Substitutions in a nanobody against a fabid DRBM domain-containing protein

The target is a DRBM domain-containing protein from fabids, and the sequence used may represent one domain of it.

Target sequence: MTSFLCLLPQVLFNVKHVSQSNIVELDGACYDNNWILPTYRVSPSDGGFQADVTVKGMEFECSSVGGLCSNPREARESAAAQVLAKLRSMAGQA

Starting nanobody (VHH): QVQLQESGGGLVQAGGSLRLSCAASGSISIFSPYGWYRQAPGKEREFVAGIMFLGSTDYADSVKGRFTISRDNAKNTVYLQMNSLKPEDTAVYYCAVRTGGGGPPPLSLASAYNYWGQGTQVTVSS

In silico complex, binder last:
Amino acid sequence: MTSFLCLLPQVLFNVKHVSQSNIVELDGACYDNNWILPTYRVSPSDGGFQADVTVKGMEFECSSVGGLCSNPREARESAAAQVLAKLRSMAGQA
Amino acid sequence: QVQLQESGGGLVQAGGSLRLSCAASGSISIFSPYGWYRQAPGKEREFVAGIMFLGSTDYADSVKGRFTISRDNAKNTVYLQMNSLKPEDTAVYYCAVRTGGGGPPPLSLASAYNYWGQGTQVTVSS
Repeated sequence: MTSFLCLLPQVLFNVKHVSQSNIVELDGACYDNNWILPTYRVSPSDGGFQADVTVKGMEFECSSVGGLCSNPREARESAAAQVLAKLRSMAGQA
Repeated sequence: QVQLQESGGGLVQAGGSLRLSCAASGSISIFSPYGWYRQAPGKEREFVAGIMFLGSTDYADSVKGRFTISRDNAKNTVYLQMNSLKPEDTAVYYCAVRTGGGGPPPLSLASAYNYWGQGTQVTVSS
């Protein structure tokens, strides 16, 4: 005796909604391309946290600094977003 | 969901050329490596060529020097330029992609590709 159908149409609609994480996306990109996994450094700054991140491959190195954030994980997410933007820009150049 | 659509297959005489295209759509990462595979009737699917995000490539020995894989990241499209075609190149050609941490190298590892196209027929007559 299962109420599965009553929950599936509405309540479970958002189960497929997955939070985007720049850290996870950057790890996946590195893994898929056989790059060294990202190296983060988080520093206290002006009452918050700021991170830098470096990605290295065989023939390149790319790094970025993120914004000032309230905690270390948000700082790492911000830095990952910046390096992902740089990587996308590199791929778009002819 | 990711969808891959191959095009550009057809009938060509030995010594001729074809260019295959693979258009990717859906939740695709620009960082994803792509591969081309082929399968002839009665044979196992085999690796043809692969390409990483920043252009590093790999080829099966049987196609080196004749086939070239390339990508246009702005269009989410991968190409296979096939020159000096031989009857033994006759097969259905499949495009595949590794996305969302689909797997590590090598590019010839078929199990690392998590999405596949429906295929396009290439027939090389003598």

The target site comprises helical residues from Glu25 to Asn33 and from Leu84 to Ala91, together with the loop residues Asn34, Trp35 and Phe60. Numbering is sequential along each chain and follows no antibody scheme. All structures and rankings here are computed predictions of binding, and none comes from an experiment. Each trial alters the template, the best nanobody so far.

Trial 1. F31W+P33K+P104T. In CDR1, Phe31 lies against target Ala29, Leu84, Leu87 and Arg88 and makes a backbone hydrogen bond to target Asn33, while Pro33 rests on target Asp32. CDR3 Pro104 contacts target Tyr31. The variant ranks lower and has no reliable pose. Tryptophan may fit the Phe31 site poorly, although losing the rigid prolines could matter as much.

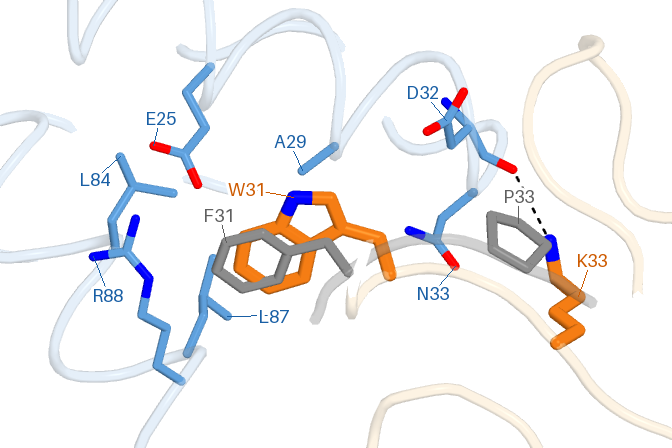
F31W and P33K near target Asp32, Leu84 and Leu87, with old side chains gray, new ones orange and target residues blue. In every panel, a dashed line is a polar contact in that particular model; some don't hold up in repeat predictions, and the text doesn't count them.

Trial 2. F53W+G100T+G102P. CDR2 Phe53 meets target Trp35, Leu87 and Ala91 and has a backbone hydrogen bond to target Asn33. In CDR3, Gly100 grazes target Asp32 and Gly102 hydrogen-bonds to it through the backbone. This combination ranks lower, with its placement uncertain. The indole may be too bulky, and proline removes a backbone NH.

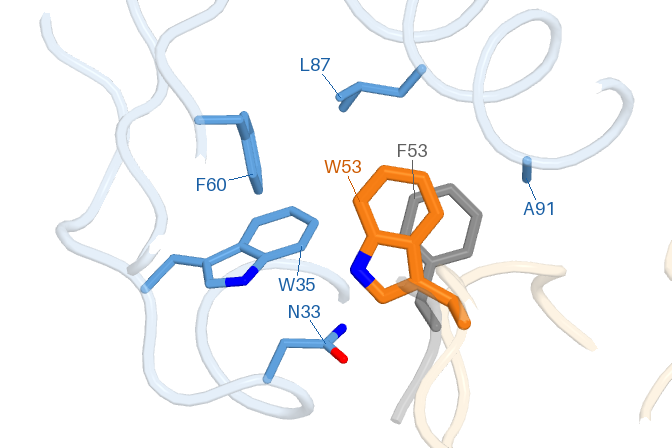
F53W beside target Asn33, Trp35, Leu87 and Ala91.

Trial 3. F31D+P105D. Phe31 covers the largely nonpolar patch around target Leu84 and Leu87, and CDR3 Pro105 contacts target Asn34. The design ranks far lower, and no dependable complex emerges. Burying a carboxylate against leucines is probably costly, and the added negative charge may also disfavor approach to target Asp32.

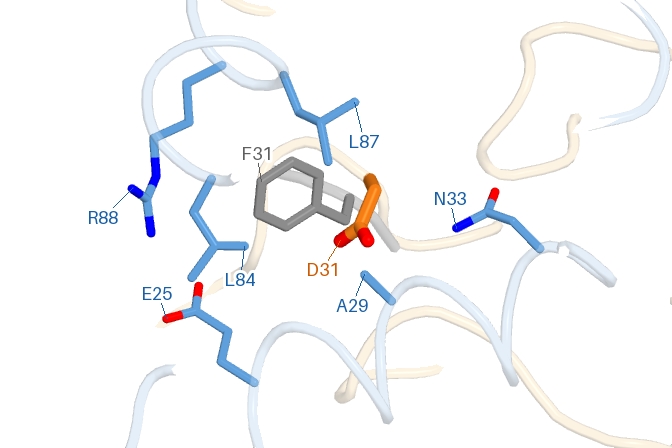
F31D overlaid on the template's pose, near target Ala29, Leu84, Leu87 and Arg88.

Trial 4. S56P+G102F+P105V. CDR2 Ser56 has no consistent partner, Gly102 hydrogen-bonds to target Asp32, and Pro105 rests on target Asn34. The variant ranks higher and becomes the template. Val105 forms a backbone hydrogen bond to target Asn34, Phe102 brushes target Tyr31, and Pro56 still makes no lasting contact. Binder Arg98 now hydrogen-bonds to the backbone of target Asp32, and Pro104 meets target Asn34. Valine restores a backbone NH that proline lacks, which may help CDR3 settle, but no substitution is isolated.

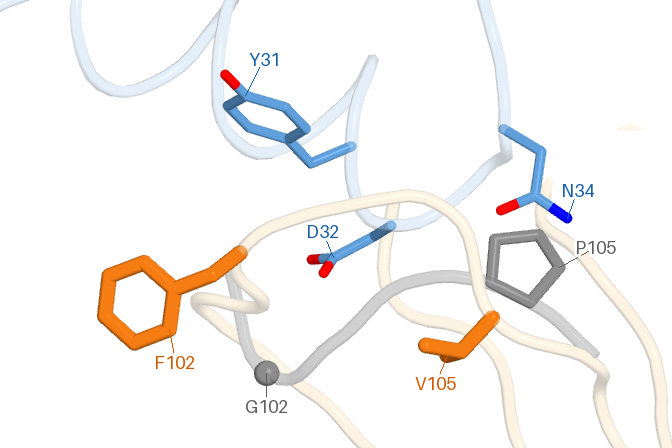
P105V and G102F with target Tyr31, Asp32 and Asn34.

Trial 5. S32R+F53I+P104V. CDR1 Ser32 lightly touches target Asp32, Phe53 sits against target Trp35, Leu87 and Ala91, and Pro104 contacts target Asn34. The result ranks lower and cannot be placed with confidence. Arginine may lack room despite the nearby acid, or CDR3 may miss its proline.

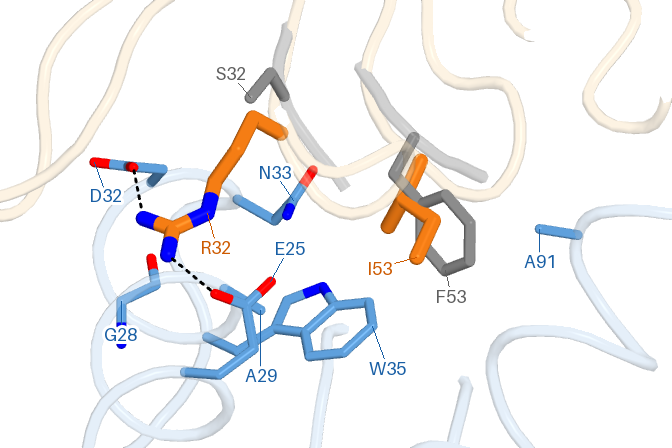
F53I and S32R near target Asp32, Asn33, Trp35 and Ala91.

Trial 6. P33G+L54Y+G101K. Pro33 rests on target Asp32, to which CDR3 Gly101 makes a backbone hydrogen bond. CDR2 Leu54 contacts target Trp35, Phe60 and Met90. Together the substitutions rank far lower, leaving the pose unresolved. Exchanging proline and glycine for other residues may reshape both loops, and tyrosine brings a hydroxyl to a hydrophobic surface.

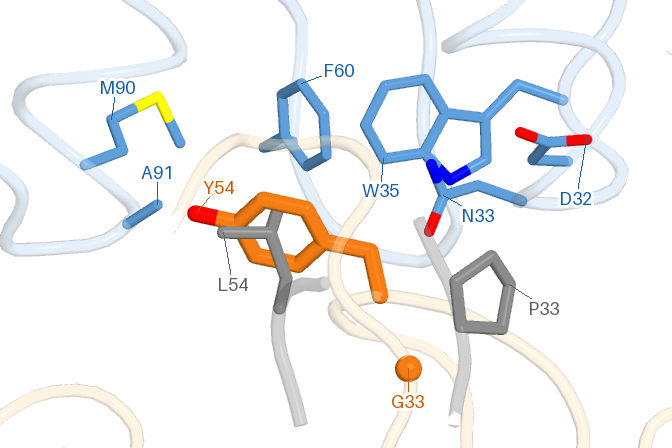
L54Y and P33G with target Asp32, Trp35, Phe60 and Met90.

Trial 7. F31Y+R98G+G101S. Phe31 occupies the patch at target Leu84 and Leu87, while Arg98 and Gly101 both hydrogen-bond to target Asp32. The variant ranks far lower and gives no trustworthy pose. Glycine cannot make the arginine's side-chain bond, and the tyrosine hydroxyl may be unwelcome among leucines.

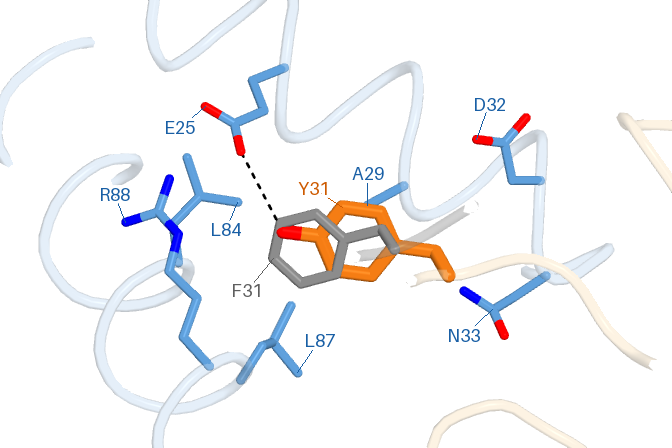
F31Y near target Ala29, Leu84, Leu87 and Arg88.

Trial 8. F53I+L54F. Phe53 contacts target Trp35, Leu87 and Ala91, and its neighbor Leu54 contacts target Trp35, Phe60 and Met90. The pair ranks higher and is carried forward. Phe54 keeps the leucine's partners and adds target Leu87 and Ala91. Ile53 retains the backbone hydrogen bond to target Asn33 and lies against that residue, Trp35 and Ala91. Binder Ile30 shifts from target Arg88 to Ala91, and framework Asn73 trades packing on that alanine for a hydrogen bond to its backbone. Moving the ring one position along probably fills the hydrophobic surface better. Isoleucine is evidently acceptable here, so the outcome of trial 5 may reflect its companions.

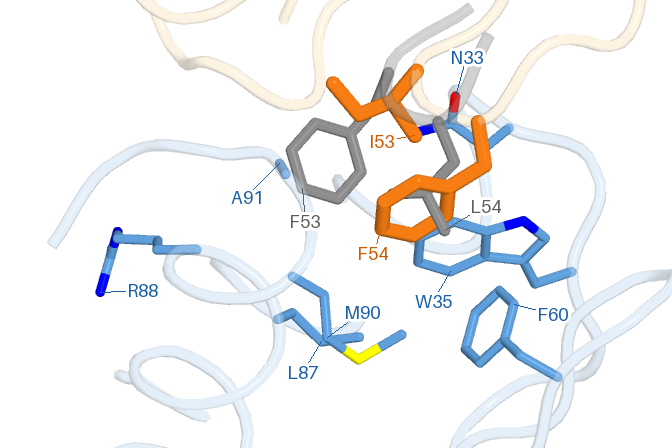
L54F and F53I against target Asn33, Trp35, Phe60, Leu87, Met90 and Ala91.

Trial 9. I53W+F54V. Ile53 adjoins target Asn33, Trp35 and Ala91, and Phe54 spans the surface from target Trp35 to Met90. This version ranks far lower, with no settled pose. Valine is probably too short to replace the ring, and tryptophan at 53 again accompanies a decline, as in trial 2.

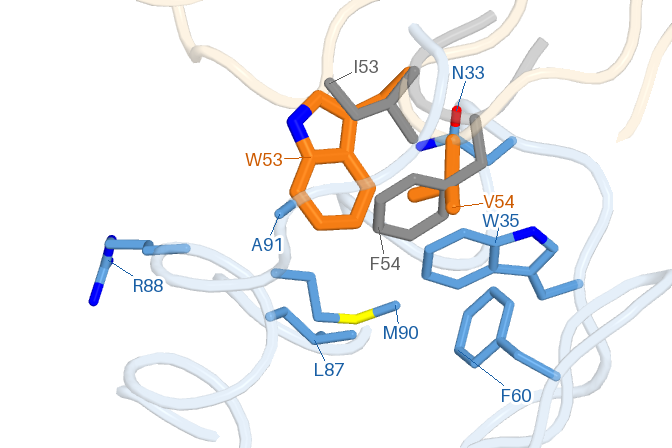
I53W and F54V near target Trp35, Phe60, Leu87 and Met90.

Trial 10. I30L+F54L. CDR1 Ile30 contacts target Ala91, and Phe54 covers target Trp35, Phe60, Leu87, Met90 and Ala91. The variant ranks lower. Leu30 touches target Arg88 as well as Ala91, whereas Leu54 keeps the ring's partners except target Leu87. With Ile53 beside it, leucine seems to leave that residue uncovered, although I30L may contribute to the decline.

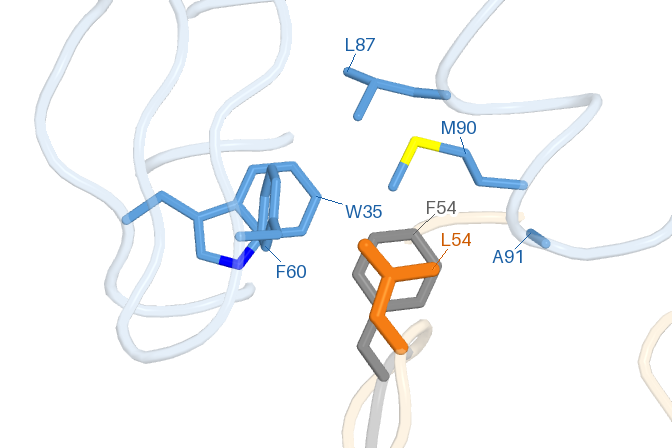
F54L with target Trp35, Phe60, Leu87, Met90 and Ala91.

Trial 11. I30V+M52L+R98K. Ile30 rests on target Ala91, CDR2 Met52 contacts target Asn33 and Asn34, and Arg98 bonds to the backbone of target Asp32. The ranking is essentially unchanged, and the template stays. Val30 meets target Ala91 and Gln93, Leu52 retains only target Asn33, and Lys98 forms a salt bridge with target Asp32. Binder Gly101 loses its hydrogen bond to that aspartate, so gains and losses may cancel.

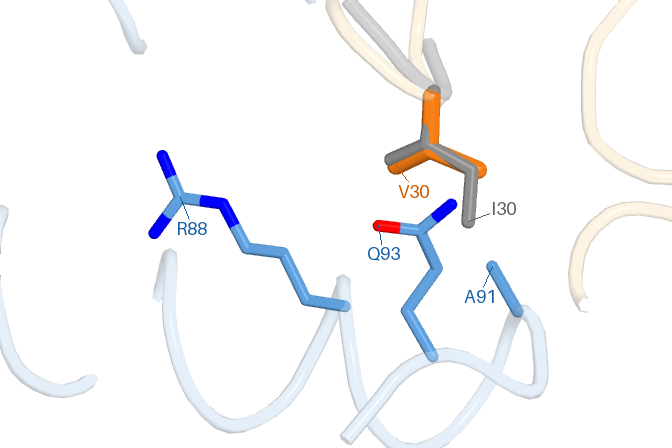
I30V near target Arg88, Ala91 and Gln93.

Trial 12. F31L+G100D+F102N. Phe31 lies on the patch at target Leu84 and Leu87, Gly100 now has a backbone hydrogen bond to target Asp32, and Phe102 grazes target Tyr31. The design ranks far lower, and its pose is indeterminate. Leucine may not reproduce the flat ring's fit, and Asp100 would put like charges close together.

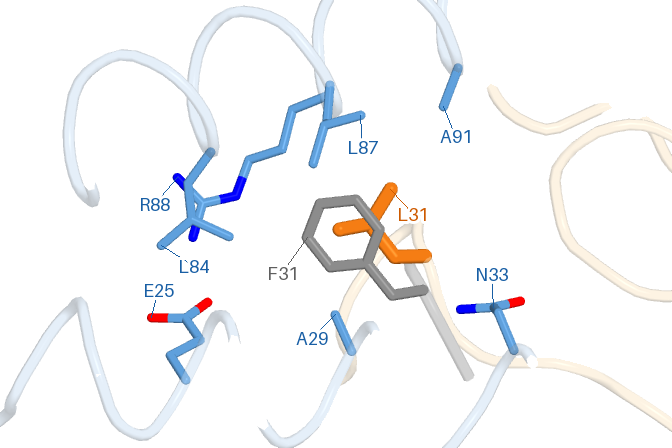
F31L near target Ala29, Leu84, Leu87 and Arg88.

Trial 13. I30V+M52G+F54L. Ile30 contacts target Ala91, Met52 lies over target Asn33 and Asn34, and Phe54 covers the surface around target Trp35. These substitutions rank far lower and yield no reliable complex. Val30 and Leu54 each appeared earlier in designs that kept a pose, so suspicion falls on Gly52, which removes packing and may loosen CDR2.

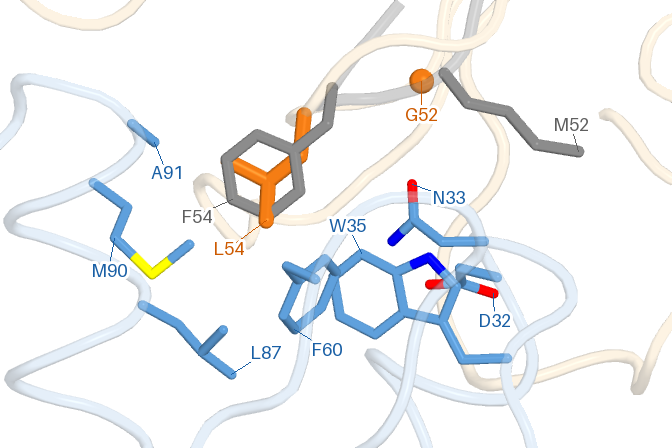
F54L and M52G with target Asn33, Trp35, Phe60 and Leu87.

Trial 14. P33R+M52S+V105G. Pro33 contacts target Asp32, Met52 meets target Asn33 and Asn34, and Val105 now only skims the latter. The variant ranks far lower, without a credible pose. A small residue at 52 again accompanies a large drop, though losing Pro33 or making CDR3 more flexible could also be responsible.

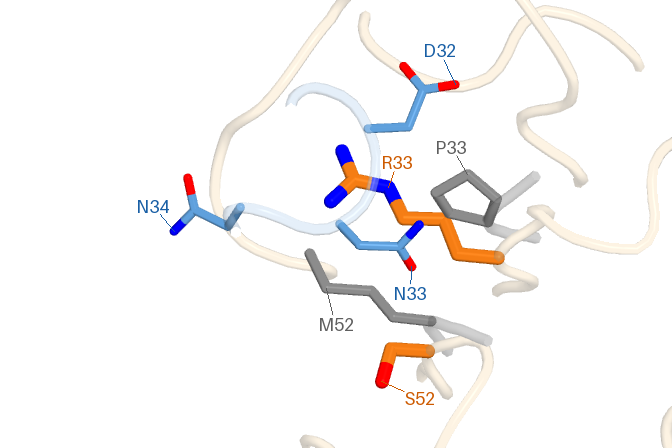
M52S and P33R beside target Asp32, Asn33 and Asn34.

Trial 15. R98K+G103P+P106S. Within CDR3, Arg98 bonds to the backbone of target Asp32, Gly103 brushes target Tyr31, and Pro106 has no regular partner. The combination ranks far higher and becomes the template. Lys98 forms a salt bridge with target Asp32, while Pro103 and Ser106 remain as peripheral as their predecessors. Binder Phe102 now packs against target Tyr31, and Val105 makes a backbone-to-backbone hydrogen bond with that tyrosine and contacts target Asp32. Gly101 gives up its hydrogen bond. The same salt bridge brought no net gain in trial 11, so relocating the proline may help by shaping the loop, perhaps in concert with lysine.

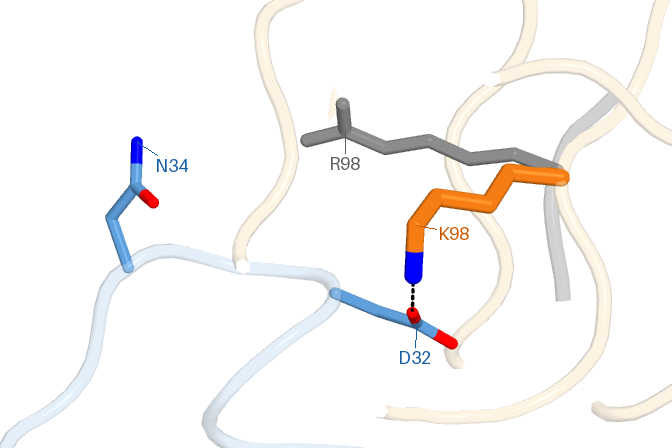
R98K with target Asp32 and Asn34.

Trial 16. F54G+F102Y+P103I. Phe54 covers the hydrophobic surface around target Trp35 and Phe60, Phe102 lies against target Tyr31, and Pro103 just reaches it. The variant ranks far lower, and its position on the target is unresolved. Glycine strips away extensive nonpolar contact, a likely cause, and Ile103 may also relax CDR3.

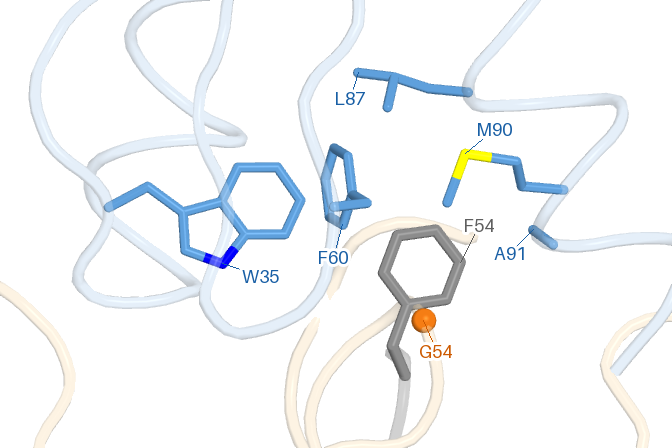
F54G near target Trp35, Phe60, Leu87, Met90 and Ala91.

Trial 17. I30V+M52L+G100R. Ile30 rests on target Ala91, Met52 contacts target Asn33 and Asn34, and Gly100 is again in slight contact with target Asp32. The design ranks about level with the template, which is retained. Val30 only skims target Arg88 and Ala91, Leu52 keeps target Asn33, and Arg100 finds no stable partner. As in trial 11, conservative changes at 30 and 52 appear tolerable.

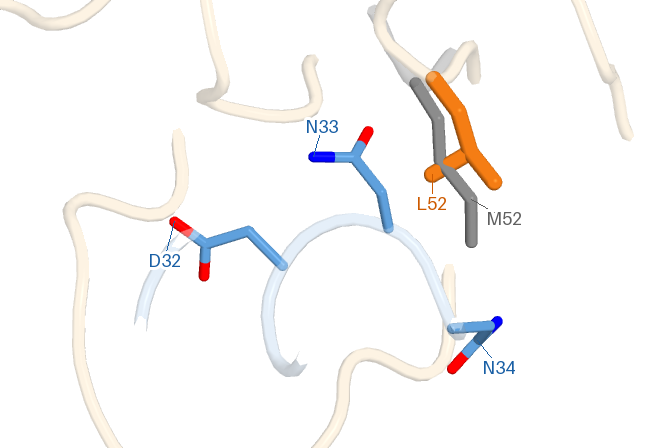
M52L beside target Asp32, Asn33 and Asn34.

The best design is that of trial 15, which carries F53I+L54F+S56P+R98K+G102F+G103P+P105V+P106S. It ranks far higher than the starting nanobody, and its interface is predicted with confidence.

Final nanobody: QVQLQESGGGLVQAGGSLRLSCAASGSISIFSPYGWYRQAPGKEREFVAGIMIFGPTDYADSVKGRFTISRDNAKNTVYLQMNSLKPEDTAVYYCAVKTGGFPPVSLSLASAYNYWGQGTQVTVSS

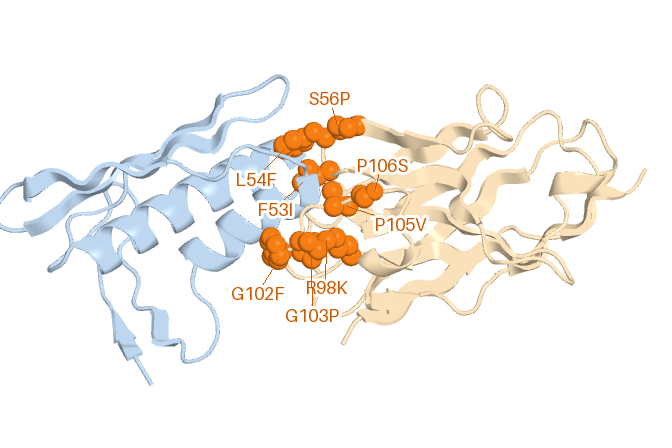
The final complex, with the target pale blue, the binder pale orange and side chains that differ from the start as orange spheres.

Against this target, the predictions favor two phenylalanine anchors. Binder Phe31 covers target Ala29, Leu84, Leu87 and Arg88, and binder Phe54 covers target Trp35, Phe60, Leu87, Met90 and Ala91. Supporting them are isoleucine at 53, which keeps a backbone hydrogen bond to target Asn33, methionine or leucine at 52, isoleucine or valine at 30, and Pro33 against target Asp32. In CDR3, the favored arrangement pairs Lys98 with target Asp32 and presents Phe102, Pro104 and the Val105 backbone to target Tyr31, probably aided by Pro103.

The predictions disfavor replacing Phe31 or Pro33, tryptophan at 53, small residues at 52 or 54, and acidic residues near target Asp32. Because every trial combines substitutions, these preferences are inferences from recurring patterns and modelled contacts.